# Recognition of a bacterial YEATS domain protein by a minibinder

The target is a bacterial YEATS domain-containing protein, or possibly one domain of it. Its binding site is formed by loops rich in aromatic residues and by the adjoining strands.

Target sequence: MNLRLRNAWKYTGDDLWDWRVFLEDDGTGDLDEVEWVEYLLHPTFPQPRRIRKDRDSQFSLSTRGWGVFLIRAFAHTRDGEKIKLQHQLHLSYDPEEGETD

Starting binder, a helical protein of 92 residues: QSEEEERRELLERLGEEIEELAELYEEWKRQGGKSKEIWRAFRRKASEILQEAYERMDVSIFEELGVADVLNADMEEALAYLQRLFEALQQQ

The two are predicted to dock like this:
Amino acid sequence: MNLRLRNAWKYTGDDLWDWRVFLEDDGTGDLDEVEWVEYLLHPTFPQPRRIRKDRDSQFSLSTRGWGVFLIRAFAHTRDGEKIKLQHQLHLSYDPEEGETD
Amino acid sequence: QSEEEERRELLERLGEEIEELAELYEEWKRQGGKSKEIWRAFRRKASEILQEAYERMDVSIFEELGVADVLNADMEEALAYLQRLFEALQQQ
């Protein structure tokens, strides 16, 4: 199965970013086999376990901050598989919205 | 190397790194609280400390400290949290 996490960000000034993390299948269609995603944020976040079920947004989770960390996630497939995913959150002062890999 | 030795080495390193952050905070204040260069250095190191603590330590320590939203906090609040984290880690 070809699934990975990516993130996008928007610098909002004052050393803070709006950012989002989402699932990518690179056009294979494997996103359609995912039922829901469980994100595990750094334990200092309020409610660090976040559940996303919205396929149309690529199971996107949006939040805010200045700190970076290794985002962990599990993609739960319709046939009952649990796929472990990881992504190093990236934020930049670049005024363009960006995604990293 | 025993788990006890690894923990001792980690605590020594974290203590030094948090002292460095405290020095960055004092210098940031001396410069009028406007230096982006100092803040960038602070947030990079703070992120690294928190990530390493998450990877190497029992996550229950974060539950004991409570919700702080540290990776969204200002420099003073983030430093205070890290100092509390270090004190708590020394008591385990």

All structures and outcomes described here are computational predictions, untested by experiment.

One target loop runs through His42, Pro43, Thr44, Phe45 and Pro46, and another through Trp66, Gly67, Val68 and Phe69. The binder meets them with helices 2, 3 and 4 and the loop joining the last two. Each mutant is made from, and compared with, the best design so far, called the template.

## Helix 2 and the binder's loop

Predicted binding to the target after W39K/L71E is greatly reduced. In the template, binder Trp39 hydrogen-bonds to target Asp15 and rests against Trp66, while binder Leu71 lies among the target's His42, Trp66, Gly67 and Phe69. The mutant cannot be placed reliably on the target. Burying a carboxylate among those rings is probably costly, but either mutation could be responsible.

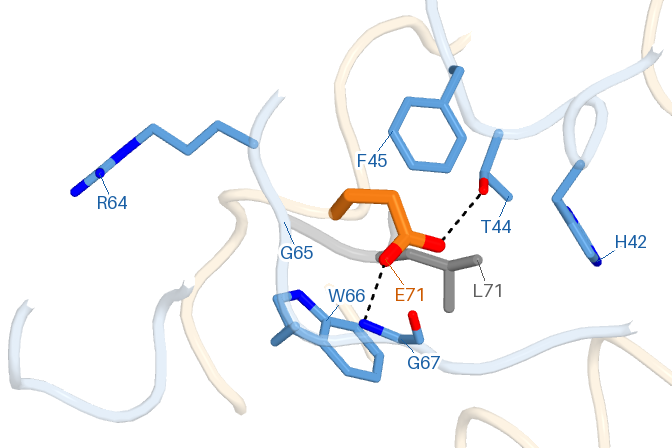
L71E near target His42, Trp66 and Gly67, with the old side chain in gray, the new one in orange and target residues in blue. These views use one predicted model apiece and draw its polar contacts as dashes; the text goes by what most predictions agree on, which may be fewer bonds.

The next mutant is W39K/Y54R, and its predicted affinity is much worse. Besides Trp39, it replaces binder Tyr54, which lies against target His42 and Pro43 and hydrogen-bonds to Arg72. No dependable complex emerges. The new arginine might repel target Arg72, although W39K could account for the loss in both mutants.

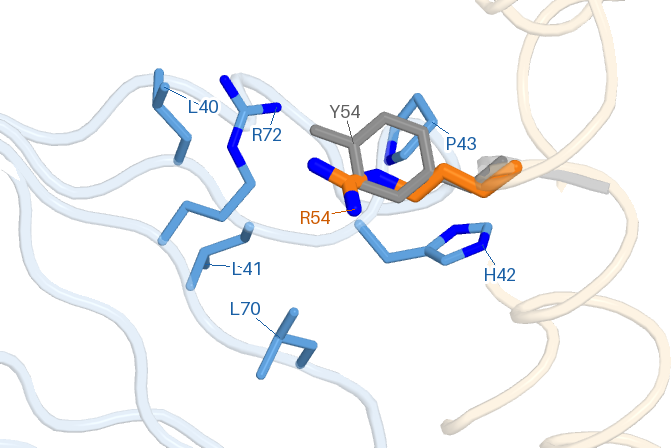
Y54R laid onto the template's pose, beside target His42, Pro43 and Arg72.

R40M/N72L is predicted to be strongly affinity-reducing. Binder Arg40 originally touches target Tyr93, and binder Asn72 touches target Gly65. Both new side chains give up polar groups, but without a credible bound structure the loss cannot be traced to either.

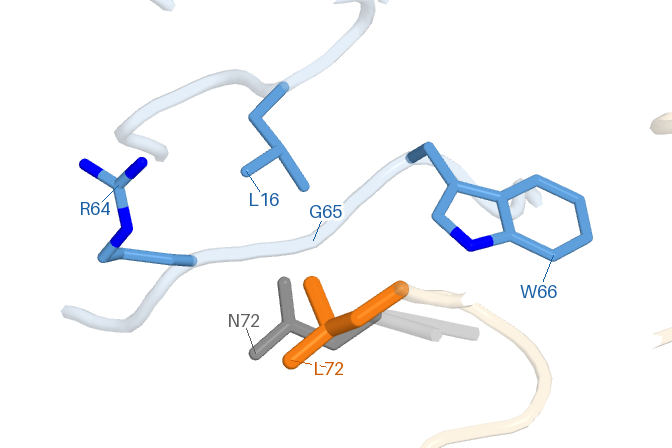
N72L near target Arg64, Gly65 and Trp66.

According to the structural model, R43F sharply decreases binding to the target. Binder Arg43, on helix 2, lies along target Trp17 and Trp66 and hydrogen-bonds to the Trp66 backbone. With phenylalanine, the binding arrangement becomes uncertain. Despite its aromatic neighbours, this position seems to need a flexible hydrogen-bond donor, a role that a phenyl ring cannot fill.

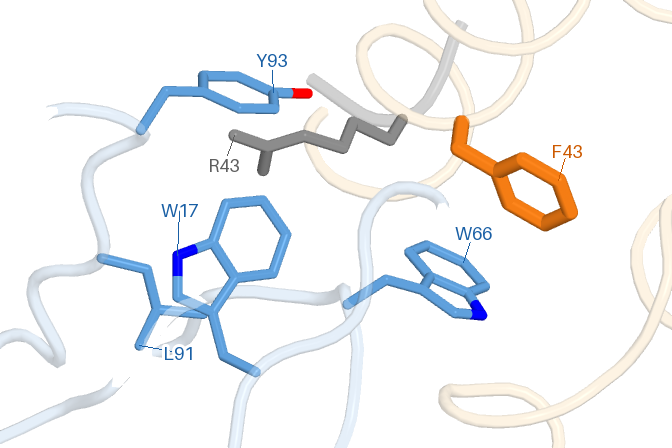
R43F among target Trp17, Trp66 and Tyr93.

Assessed for binding, the F62L/N72L mutant is expected to hold the target far less strongly than the template. Binder Phe62, on helix 3, covers target His42, Pro43 and Thr44, and leucine would offer them a smaller surface. The mutant has no well-defined placement, however, and the recurring N72L could equally be the cause.

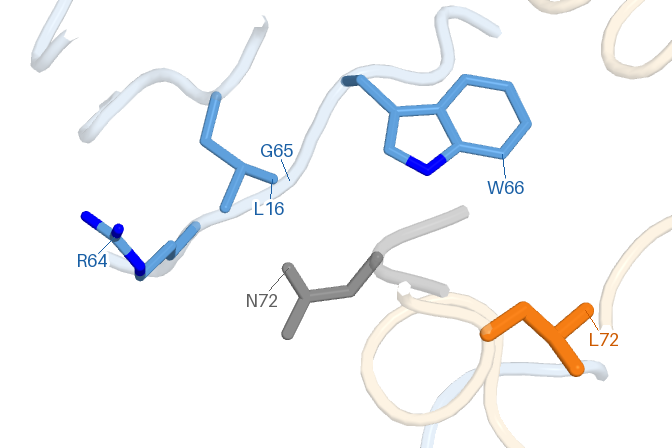
N72L superposed on the template's pose, near target Leu16, Arg64 and Gly65.

After A73W, computed binding falls steeply. Binder Ala73 hydrogen-bonds to target Trp66 through its backbone. The mutant yields no trustworthy complex, which suggests that a bulky indole interferes with the loop's close approach.

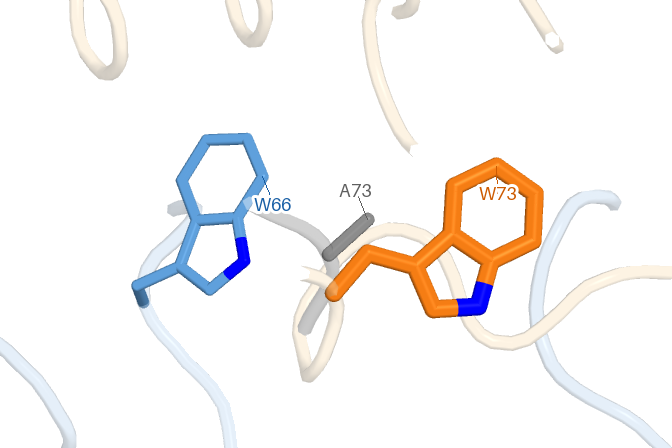
A73W beside target Trp66.

For F62N/D69R, predicted affinity worsens greatly. The binder loses the Phe62 ring and also Asp69, which leans on target Pro46 and pairs its backbone with that of target Thr44. Both mutations alter residues facing the same target loop, and the bound geometry is too uncertain to separate their effects.

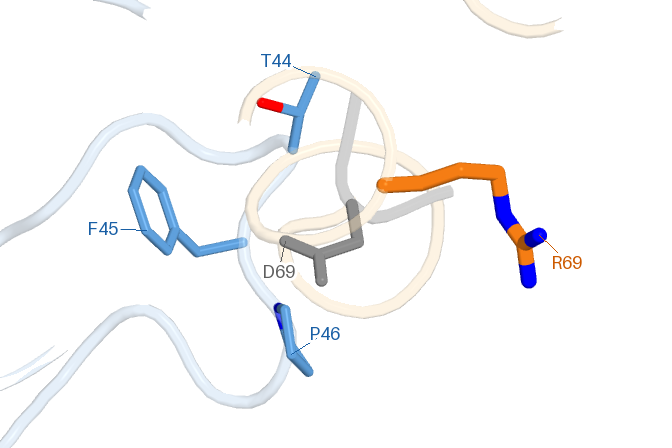
D69R laid onto the template's pose, next to target Thr44, Phe45 and Pro46.

D69G/A73G is modelled as affinity-reducing. Binder Gly73 keeps the backbone hydrogen bond to target Trp66, but binder Gly69 only grazes target Thr44, losing the backbone pairing and the Pro46 contact. Binder Asn72 also leaves target Gly65. A new contact from binder Val67 to target Phe45 and a backbone hydrogen bond from binder Val70 to target Trp66 apparently do not compensate. The glycines may make the loop more costly to order. The starting design remains the template.

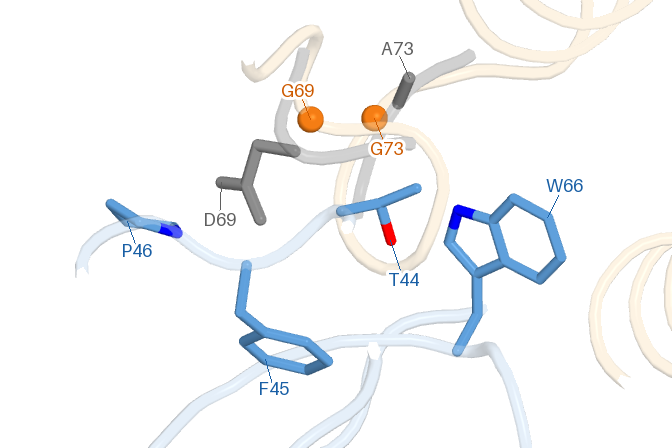
D69G/A73G with target Thr44, Pro46 and Trp66.

## Around the target's His42 and Trp66

In the model, L71F increases binding to the target. Binder Phe71 keeps leucine's contacts with target His42, Trp66, Gly67 and Phe69 and also reaches Phe45. Its backbone stays bonded to Trp66 but releases Gly67. Nearby, the backbone of binder Val70 bonds to target Trp66, and binder Asn72 trades its contact with target Gly65 for a hydrogen bond to the Arg64 backbone. In this template, the gain may come from fuller packing or from the adjusted loop. L71F is carried forward.

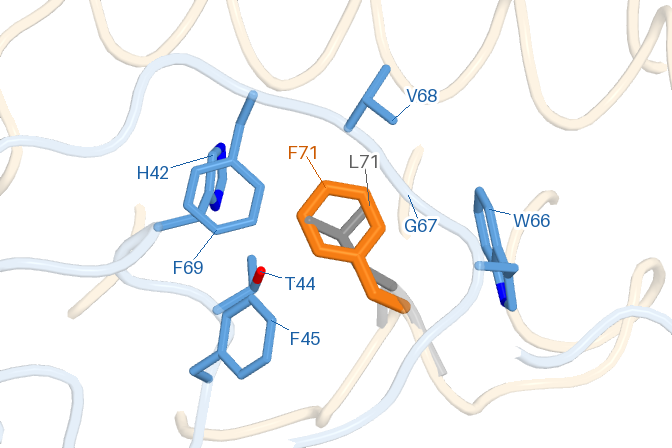
L71F among target His42, Phe45, Trp66 and Phe69.

The W39Y/A78L mutant is predicted to bind much less strongly than the new template. Binder Trp39 and Ala78, on helices 2 and 4, both touch target Trp66. Shrinking one and enlarging the other may spoil the fit around that ring, though there is no reliable complex to show it.

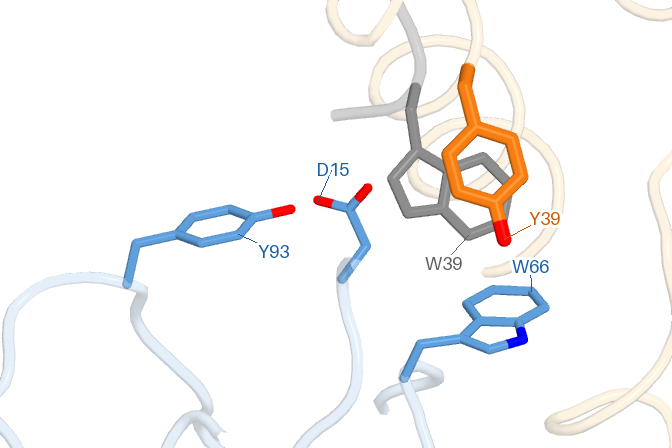
W39Y near target Asp15, Trp66 and Tyr93.

Predicted binding after Y54W is greatly improved. Binder Trp54 gives up tyrosine's hydrogen bond to target Arg72, still lies against His42, Pro43 and Arg72, and now reaches Leu41. That hydrogen bond therefore seems dispensable. The indole may suit this patch better than the phenol does, although the contacts do not establish that size is the reason. Y54W joins the template.

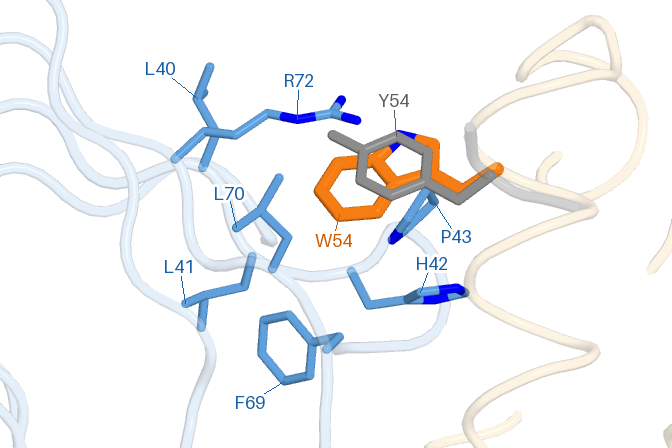
Y54W against target Leu41, His42, Pro43 and Arg72.

With N72F, computed affinity is far worse. The template's Asn72 touches target Arg64 and hydrogen-bonds to its backbone, whereas the mutant finds no convincing placement. Together with the paired mutants containing N72L, this suggests that the position accommodates hydrophobic bulk poorly.

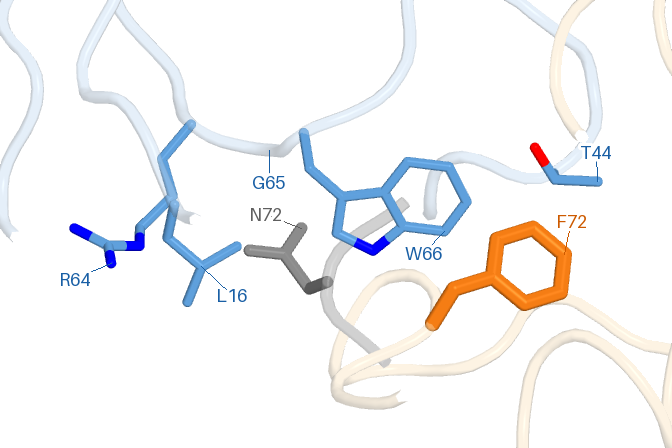
N72F superposed on the template's pose, near target Arg64, Gly65 and Trp66.

## The target's Val68 backbone and its surroundings

S47N/Q51N is predicted to be affinity-enhancing. Binder Asn47 retains serine's hydrogen bond to the target Val68 backbone and adds contact with Gly67. Binder Asn51 stays against target Phe69 but bonds to the backbone of Val68, where glutamine reaches that of Leu70. Backbone groups are natural partners for such amides.

Further along helix 2, binder Arg40 and Arg43 form salt bridges with target Asp15, and Arg43 hydrogen-bonds to target Tyr93 while leaving Trp17. Binder Ala46 and Ala78 ease away from target Trp66. The benefit may lie in this wider adjustment and cannot be assigned to either mutation alone. Both enter the template.

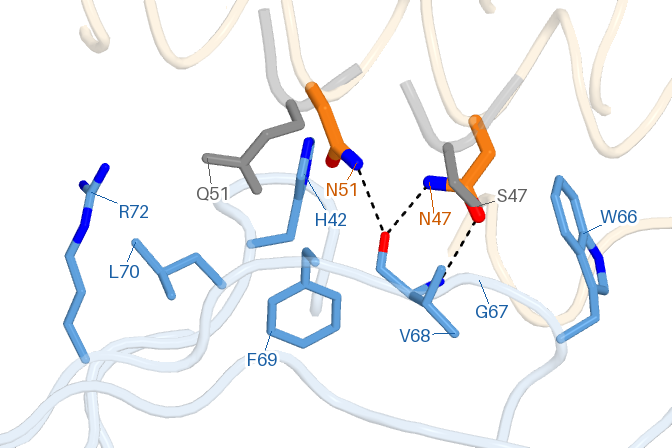
S47N/Q51N along target Gly67, Val68, Phe69 and Leu70.

According to the model, W54Y/F71W greatly decreases binding. Binder Tyr54 recovers its hydrogen bond to target Arg72 but lacks the contacts that Trp54 now makes with target Leu41 and Phe69. Binder Trp71 gains a hydrogen bond to target Thr44 and loses Phe69, and binder Val59 parts from target Pro43. Undoing Y54W plausibly contributes, so the effect of F71W itself is unresolved.

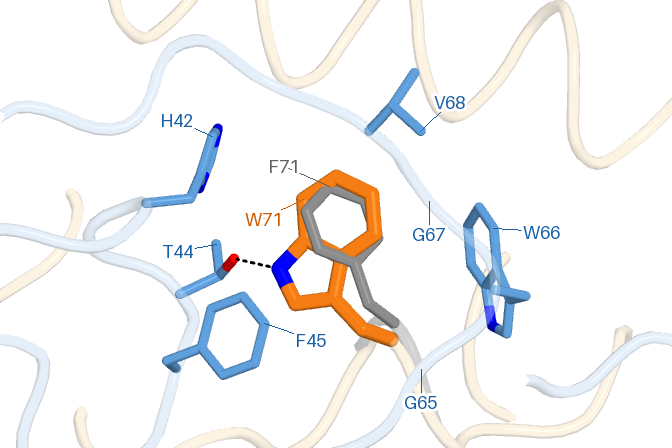
F71W among target His42, Thr44, Phe45 and Trp66.

The V67D mutant is expected to bind about as strongly as the template. Binder Asp67 rests on target Pro46 just as valine does, which suggests a loop position exposed enough to keep a charge hydrated. The template retains valine.

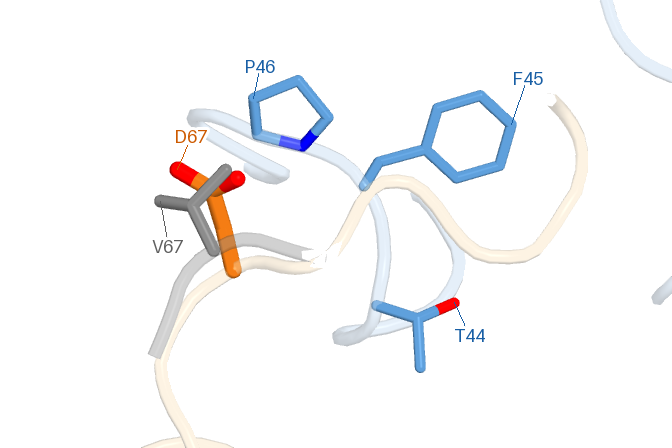
V67D beside target Thr44, Phe45 and Pro46.

After A46E, modelled binding is much reduced. Binder Ala46 only brushes target Trp66, whereas glutamate presses against it, as binder Asn47 now does. Meanwhile binder Trp39 loses that ring, and binder Arg43 loses its salt bridge to target Asp15 and its hydrogen bond to Tyr93. The larger, charged side chain probably disturbs this network.

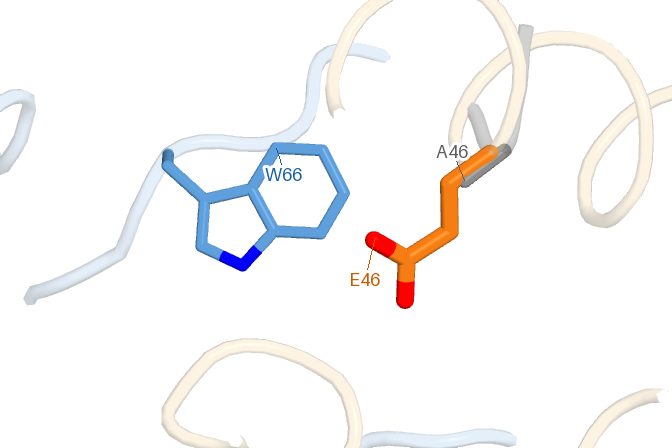
A46E next to target Trp66.

For N47H, predicted affinity drops sharply. Binder His47 preserves the contacts with target Gly67 and Val68, and also touches Trp66 and bonds to its backbone. Elsewhere, binder Asn72 loses its hydrogen bond to target Arg64. These contacts do not readily explain so large a decline.

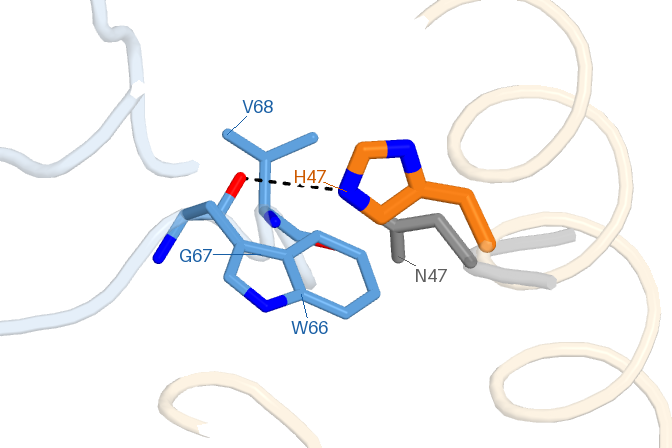
N47H along target Trp66, Gly67 and Val68.

## The side chains flanking the target's His42

F71L is computed to be roughly affinity-neutral. Binder Leu71 loses target Phe45 but restores the backbone pairing with Gly67. Binder Asn72 shifts from target Arg64 back to Gly65, and binder Arg43 regains target Trp17. The earlier advantage of phenylalanine thus appears to depend on the rest of the interface. The template keeps Phe71.

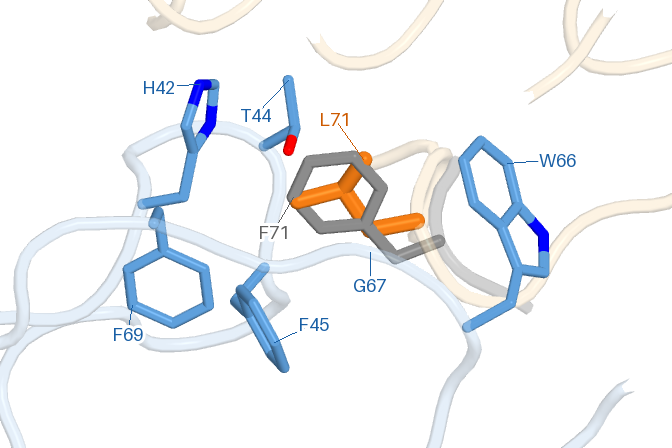
F71L among target His42, Phe45, Trp66 and Gly67.

In the structural model, W54H leaves binding essentially unaffected. Binder His54 keeps target His42 and Pro43 while giving up Leu41, Phe69 and Arg72, so tryptophan's wider reach seems unnecessary here. The contacts leave unexplained why histidine matches tryptophan when tyrosine, in an earlier template, falls short. Trp54 is retained.

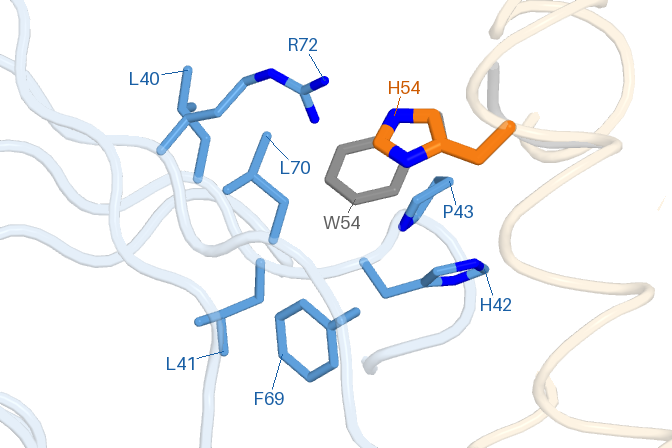
W54H near target Leu41, His42, Pro43 and Arg72.

## The interface as a whole

The best design carries S47N/Q51N/Y54W/L71F. It is predicted to bind far better than the starting design, and its interface is modelled with confidence.

Final sequence: QSEEEERRELLERLGEEIEELAELYEEWKRQGGKSKEIWRAFRRKANEILNEAWERMDVSIFEELGVADVFNADMEEALAYLQRLFEALQQQ

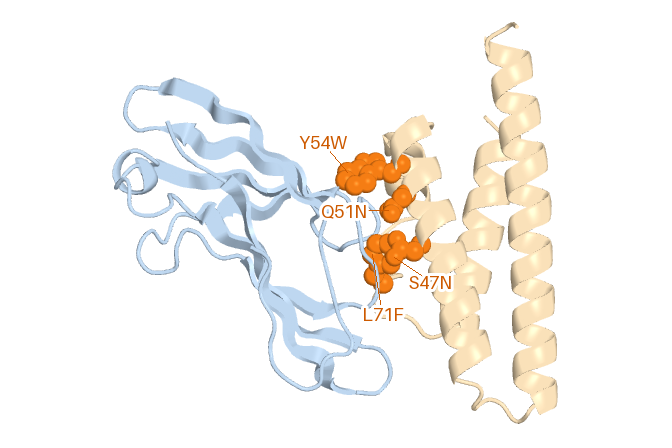
The final complex, with the target in pale blue, the binder in pale orange and the side chains that differ from the start as orange spheres.

The predictions favor a binder that spans the target's His42 and Trp66 loops with a hydrophobic side chain at binder position 71, either phenylalanine or, in the final setting, leucine. The surrounding binder loop supplies backbone hydrogen bonds to target Thr44 and Trp66, and does best with Asp69, Asn72 and Ala73 intact. Against target His42 and Pro43, binder position 54 favors tryptophan, with histidine about equal. Binder Trp39 and Phe62 add aromatic packing, though neither is tested alone.

On helix 2, the predictions favor the pair Asn47 and Asn51 facing the target's Val68 backbone, Arg40 and Arg43 facing target Asp15 and Tyr93, and a small residue at position 46. Binder position 67 tolerates a negative charge. The substitutions to avoid in the binder are phenylalanine at 43 or 72, glutamate at 46, histidine at 47, tryptophan at 73, and glycines at 69 and 73 together. Extra contact with target Trp66 does not in itself improve predicted binding, and may come at the expense of neighbouring polar interactions.